How can a binder cover an exposed, greasy helix while also satisfying the polar groups and charges in the loops around it? That is the problem posed by this site on a response regulator transcription factor from Mucilaginibacter, and the binder here is a nanobody. All structures and binding outcomes below are computed, and none has been measured.

Target sequence: MGKHIVLIEDEADILDSTTLLLEHAGFRVSGFKAFTTLEEIVALQPDCFLLDENLPGISGHIMCILFKSKPPTKDIPVVLISANPAIKQMAAIGEADAYVGKPFEIRELIDVLTRVMV

Starting nanobody: DVQLVESGGGLVQAGGSLRLSCAASGFTISDSYLYWGRQAPGKGREWVSFIFVSTGKTAYASSVKGRFTISRDNAKNTLYLQMNNLKPEDTALYYCAKIGDDDWSESSFSWGQGTQVTVSS

Residues are numbered sequentially along each chain, not by an antibody scheme.

## Histidine at 57

What does K57->H do in the binder's CDR2? Predicted binding is about the same, so the starting design remains the running best. Lysine forms a salt bridge with target E95, whereas histidine only grazes target I65, I93 and E95. The bridge therefore seems dispensable.

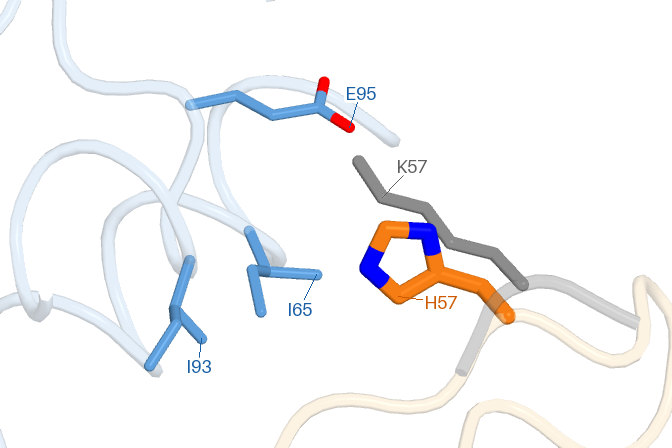
K57->H near target I65, I93 and E95, with the old side chain gray, the new one orange and target residues blue. Here and below, any dashes link polar atoms that lie close in one sampled model; the text goes by what most predictions agree on, which may be fewer bonds.

## Tyrosine at 52

Does adding a hydroxyl through F52->Y in CDR2 matter? The mutant comes out ahead in the prediction and becomes the running best. Phenylalanine hardly reaches target S69, while tyrosine rests against target I65 and S69, probably covering the helix better. Binder F50 gains target L66, although binder I99 loses it and binder W104 loses target I41.

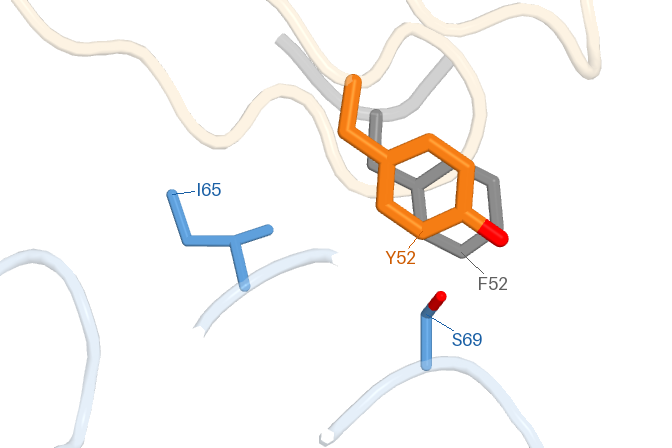
F52->Y beside target I65 and S69.

## Glycine at 101

What follows from D101->G in CDR3? It is predicted to bind far worse, with no reliable placement on the target. The aspartate makes a backbone hydrogen bond to target K70, and flexible glycine may loosen the loop shape behind that bond.

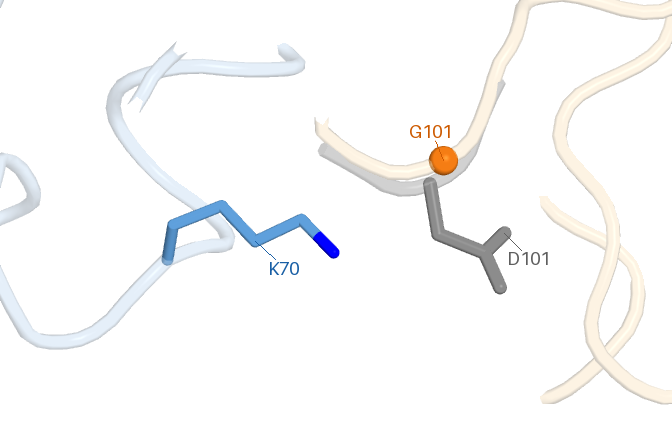
D101->G beside target K70.

## Positions 104 and 105

How do W104->Y and S105->P fare together in CDR3? They come out far behind in the prediction, leaving no trustworthy pose. Tryptophan contacts target L38, M63, L66, F67 and K70 and bonds backbone to backbone with target T36, while serine skims target F35 and T36. A smaller ring, a constrained backbone or both could be responsible.

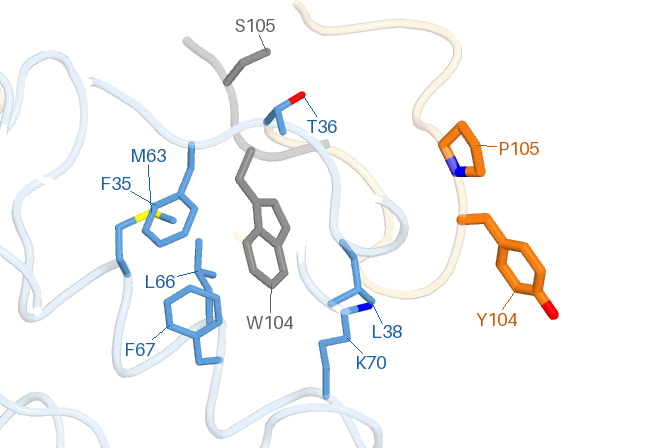
W104->Y and S105->P, laid onto the earlier design's pose, with target F35, T36, L38, M63, L66, F67 and K70.

## Isoleucine at 58

What is the effect of T58->I in CDR2? Predicted binding holds level, and the replacement is not kept. Both side chains only brush target I93, so the added hydrophobicity apparently has little to work on.

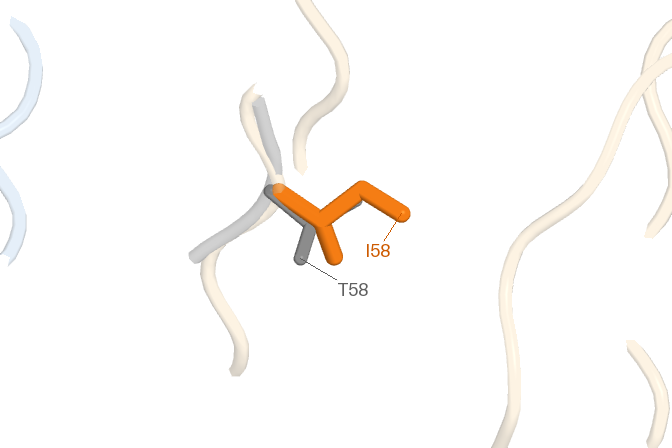
T58->I, with no target residue close enough to draw.

## Arginine at 105

Where does S105->R in CDR3 leave the design? It is predicted to bind better and becomes the running best. Arginine lies against target F35 and T36, which serine scarcely reaches, although binder D103 loses target T37. Its length probably helps it reach this target loop.

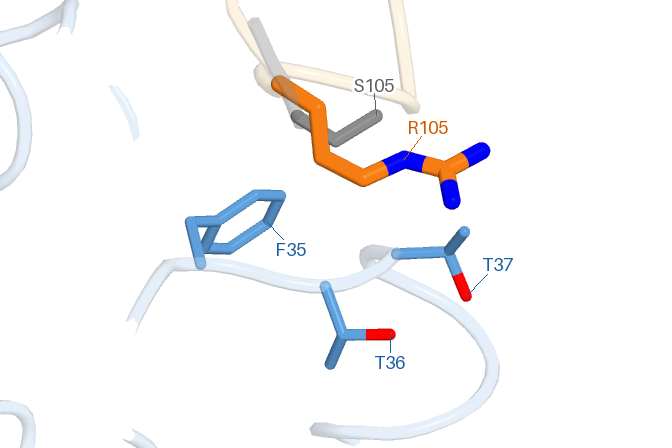
S105->R beside target F35, T36 and T37.

## Positions 58 and 109

What if T58->I in CDR2 is paired with F109->Y in CDR3? The pair is predicted to strengthen binding, and both are carried forward. Binder position 58 still only brushes target I93, and tyrosine touches target I58 less than phenylalanine does.

The benefit may be indirect. Binder Y35 gains target I58, binder D103 regains target T37, and binder W104 gains a backbone bond to target T36, while binder R105 loses target F35. Neither replacement can be credited alone.

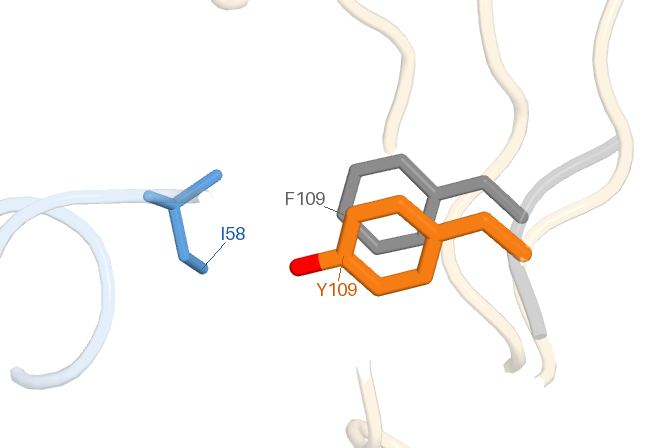
F109->Y beside target I58.

## Serine at 105

What happens when R105->S restores the original CDR3 residue? The mutant falls far behind the running best in the prediction. Arginine's packing against target T36 gives way to faint contact with target F35 and T36, and binder W104 loses its backbone bond to that threonine. In this setting, the long side chain may steady its neighbour.

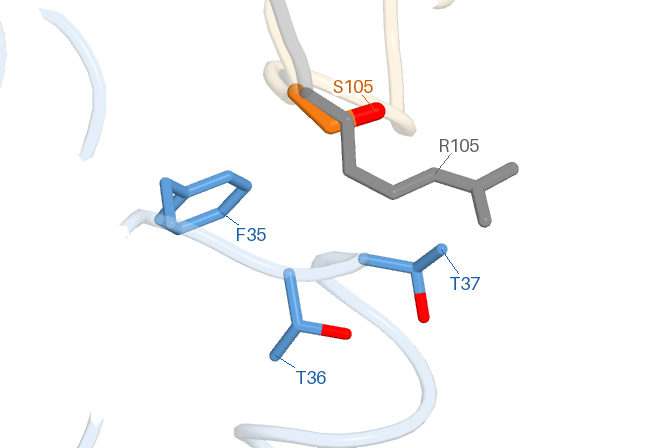
R105->S beside target F35, T36 and T37.

## Arginine at 103

How does CDR3 take the charge reversal D103->R? It is predicted to weaken binding greatly, and no dependable pose emerges. Aspartate sits against target T37, a contact that does not by itself explain so large a loss.

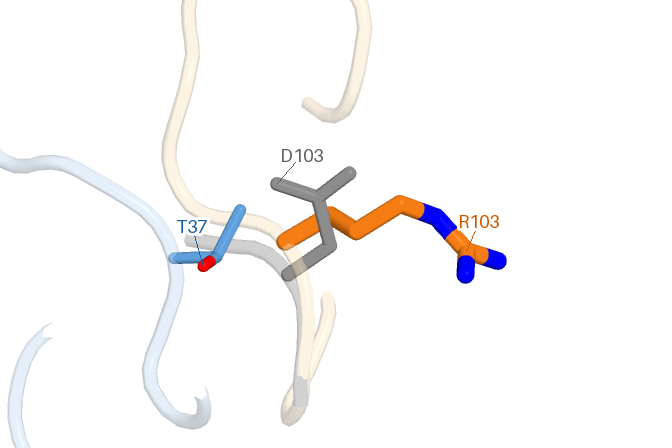
D103->R beside target T37.

## Tyrosine at 102

And D102->Y, next door in CDR3? The prediction is essentially unchanged, so aspartate stays. Tyrosine keeps both the backbone hydrogen bond and the packing with target L38, and lies against target K70 in place of a salt bridge. The backbone pairing seems to matter more than the charge.

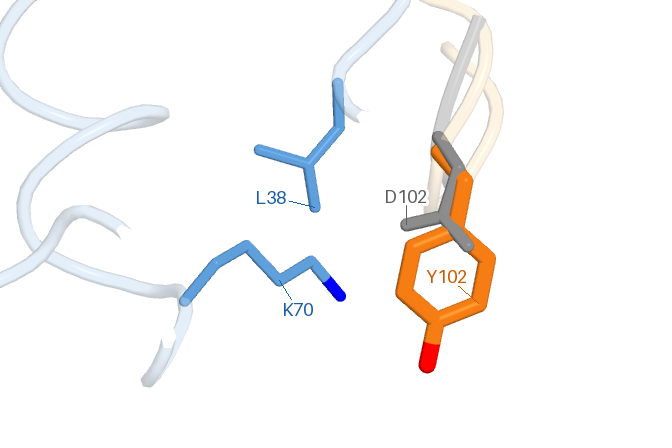
D102->Y beside target L38 and K70.

## Glutamine at 33

What comes of Y33->Q in CDR1? The mutant is predicted to bind worse. Tyrosine covers target L66, S69 and K70 and hydrogen bonds to that serine, while glutamine retains only target L66. A flexible amide seems a poor substitute for a broad ring with a polar tip.

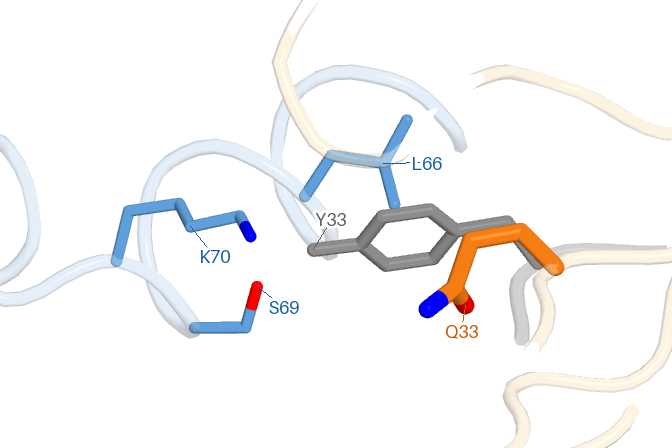
Y33->Q beside target L66, S69 and K70.

## Lysine at 105

Does R105->K in CDR3 make a difference? The two come out about even in the prediction, and arginine is retained. Both rest against target T36, suggesting that either long, positively charged side chain serves.

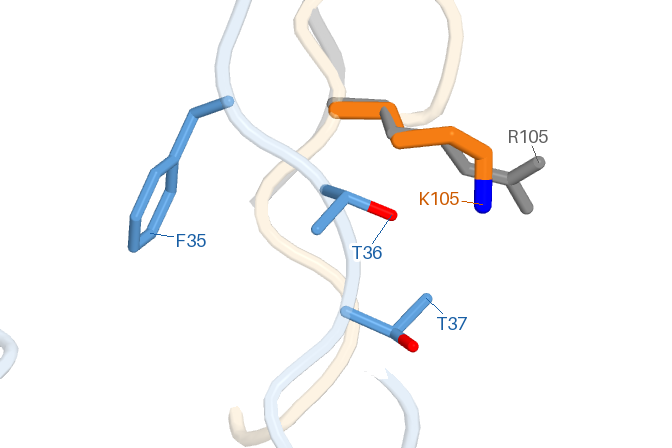
R105->K beside target F35, T36 and T37.

## Isoleucine at 50

How does F50->I in CDR2 compare? It is predicted to bind far worse and cannot be placed with confidence. Phenylalanine spans I62, I65 and L66 on the target helix. Isoleucine is also hydrophobic, but its shorter, branched shape probably cannot cover the same patch.

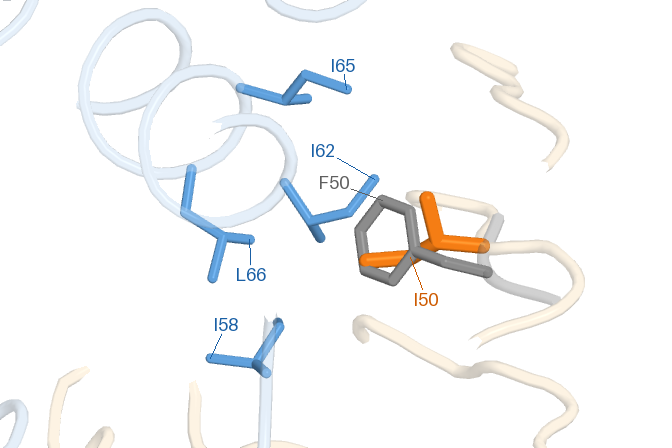
F50->I among target I58, I62, I65 and L66.

## Isoleucine at 109

What about Y109->I in CDR3? Predicted binding barely moves, and the running best stands. Tyrosine only grazes target I58, and isoleucine has no consistent target contact, so direct packing from this position appears unnecessary.

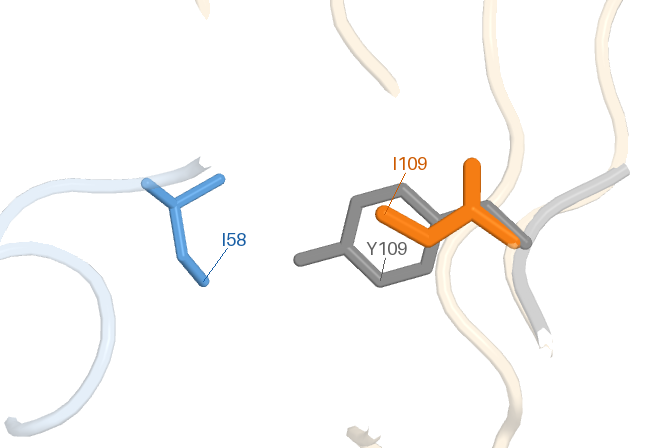
Y109->I near target I58.

## Tyrosine at 59

What does the extra bulk of A59->Y do in CDR2? It is predicted to weaken binding sharply. Alanine contacts target I62, and tyrosine adds target I65 and I93. However, binder W47 loses target S59 and binder F50 loses target I65, so the ring may crowd its neighbours out of their fit.

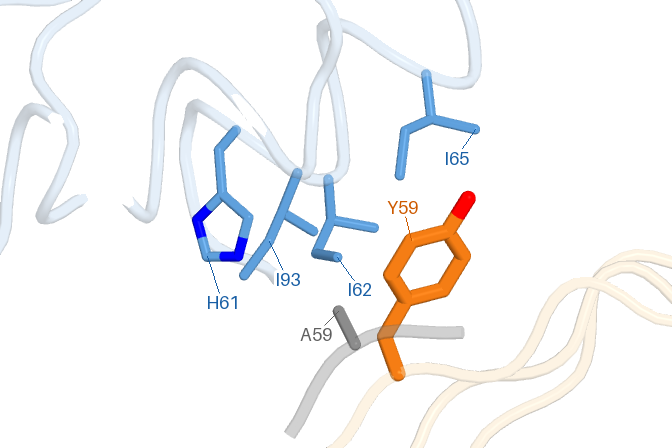
A59->Y among target H61, I62, I65 and I93.

## Tyrosine at 50

How is a hydroxyl received at F50->Y in CDR2? This mutant comes out far behind in the prediction. The ring keeps target I62 and I65 but loses L66. Binder Y33 also loses target K70 and binder W47 loses target S59, though binder Y109 gains target G57. A polar tip probably sits badly in this hydrophobic patch.

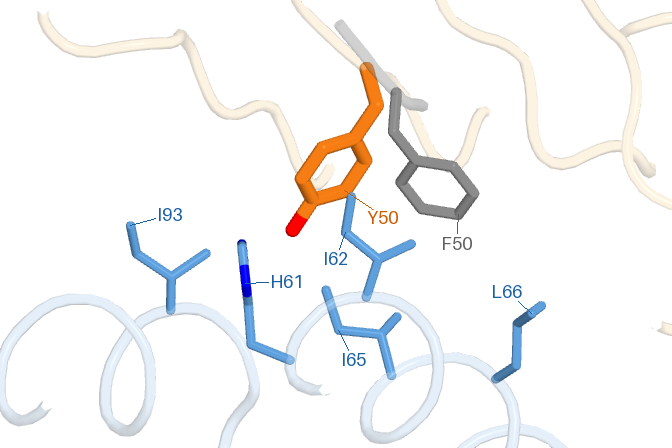
F50->Y among target H61, I62, I65, L66 and I93.

## Proline at 102

What does D102->P mean for CDR3? Binding is predicted to be far worse, with no credible pose. Aspartate pairs its backbone with target L38, packs against it and forms a salt bridge with target K70. Since tyrosine is tolerated here, the likelier cause is proline's rigid backbone and missing amide hydrogen, not the lost charge.

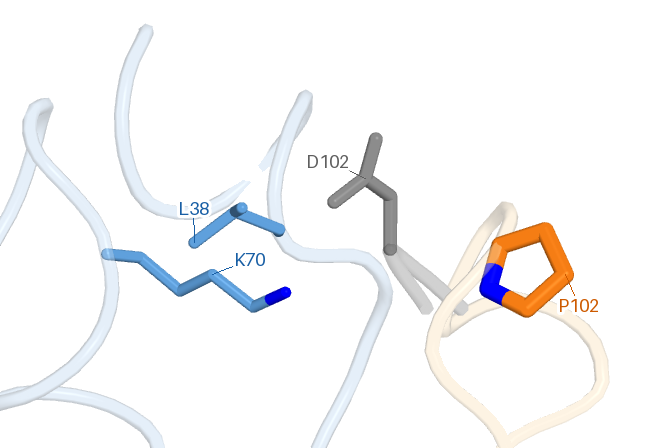
D102->P beside target L38 and K70.

## Glutamate at 33

How does the design respond to Y33->E in CDR1? It is predicted to bind far worse. Glutamate keeps target L66 but gives up S69, including the hydrogen bond, and K70. Binder W47, F50 and W104 also lose target S59, I65 and L66, respectively. The drop exceeds glutamine's, perhaps because a charge is costly beside hydrophobic surface.

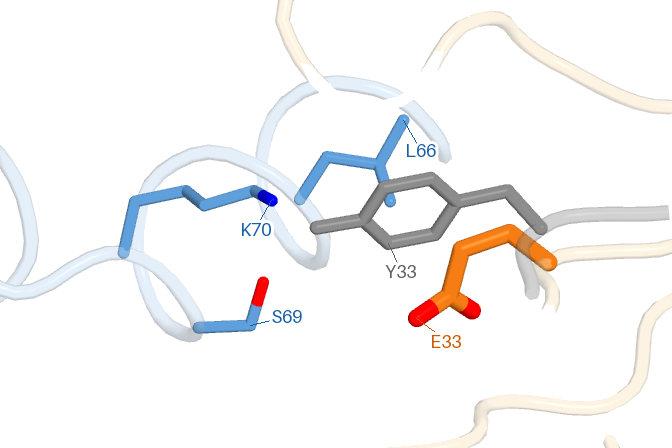
Y33->E beside target L66, S69 and K70.

## What this target wants

The overall best design carries F52->Y, T58->I, S105->R and F109->Y. It is predicted to bind far better than the start, and its interface is modelled with moderate confidence.

Final nanobody: DVQLVESGGGLVQAGGSLRLSCAASGFTISDSYLYWGRQAPGKGREWVSFIYVSTGKIAYASSVKGRFTISRDNAKNTLYLQMNNLKPEDTALYYCAKIGDDDWRESSYSWGQGTQVTVSS

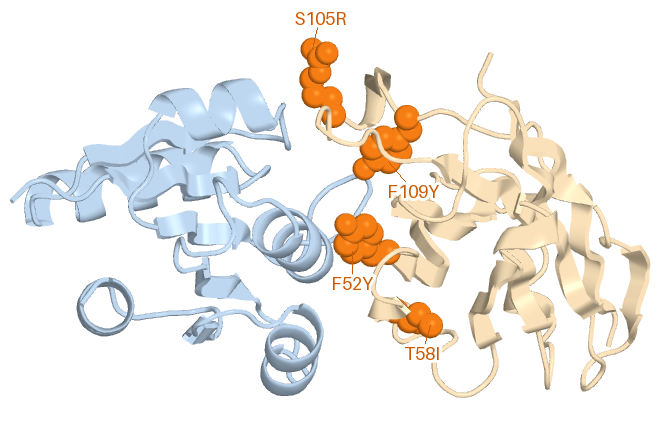
The whole final complex, with the target pale blue, the binder pale orange and side chains that differ from the start as orange spheres.

Along the target helix, the predictions favor aromatic binder residues matched to their surroundings: phenylalanine at 50 against target I62, I65 and L66, and tyrosines at 33 and 52 near polar target S69. Framework W47, never varied, covers target S59, H61 and I62, and a small residue at binder 59 appears to leave room for this packing.

In CDR3, they favor keeping W104 against its largely hydrophobic patch, aspartates at 101 and 103, and arginine or lysine at 105, with the backbones of 102 and 104 paired to target L38 and T36. Binder positions 57, 58 and 109 look more permissive, and neither salt bridge seems essential on its own.

In the binder, the predictions argue against glutamine or glutamate at 33, a branched or hydroxyl-bearing side chain at 50, bulk at 59, glycine at 101, proline at 102, arginine at 103, a return to serine at 105, and tyrosine at 104 combined with proline at 105.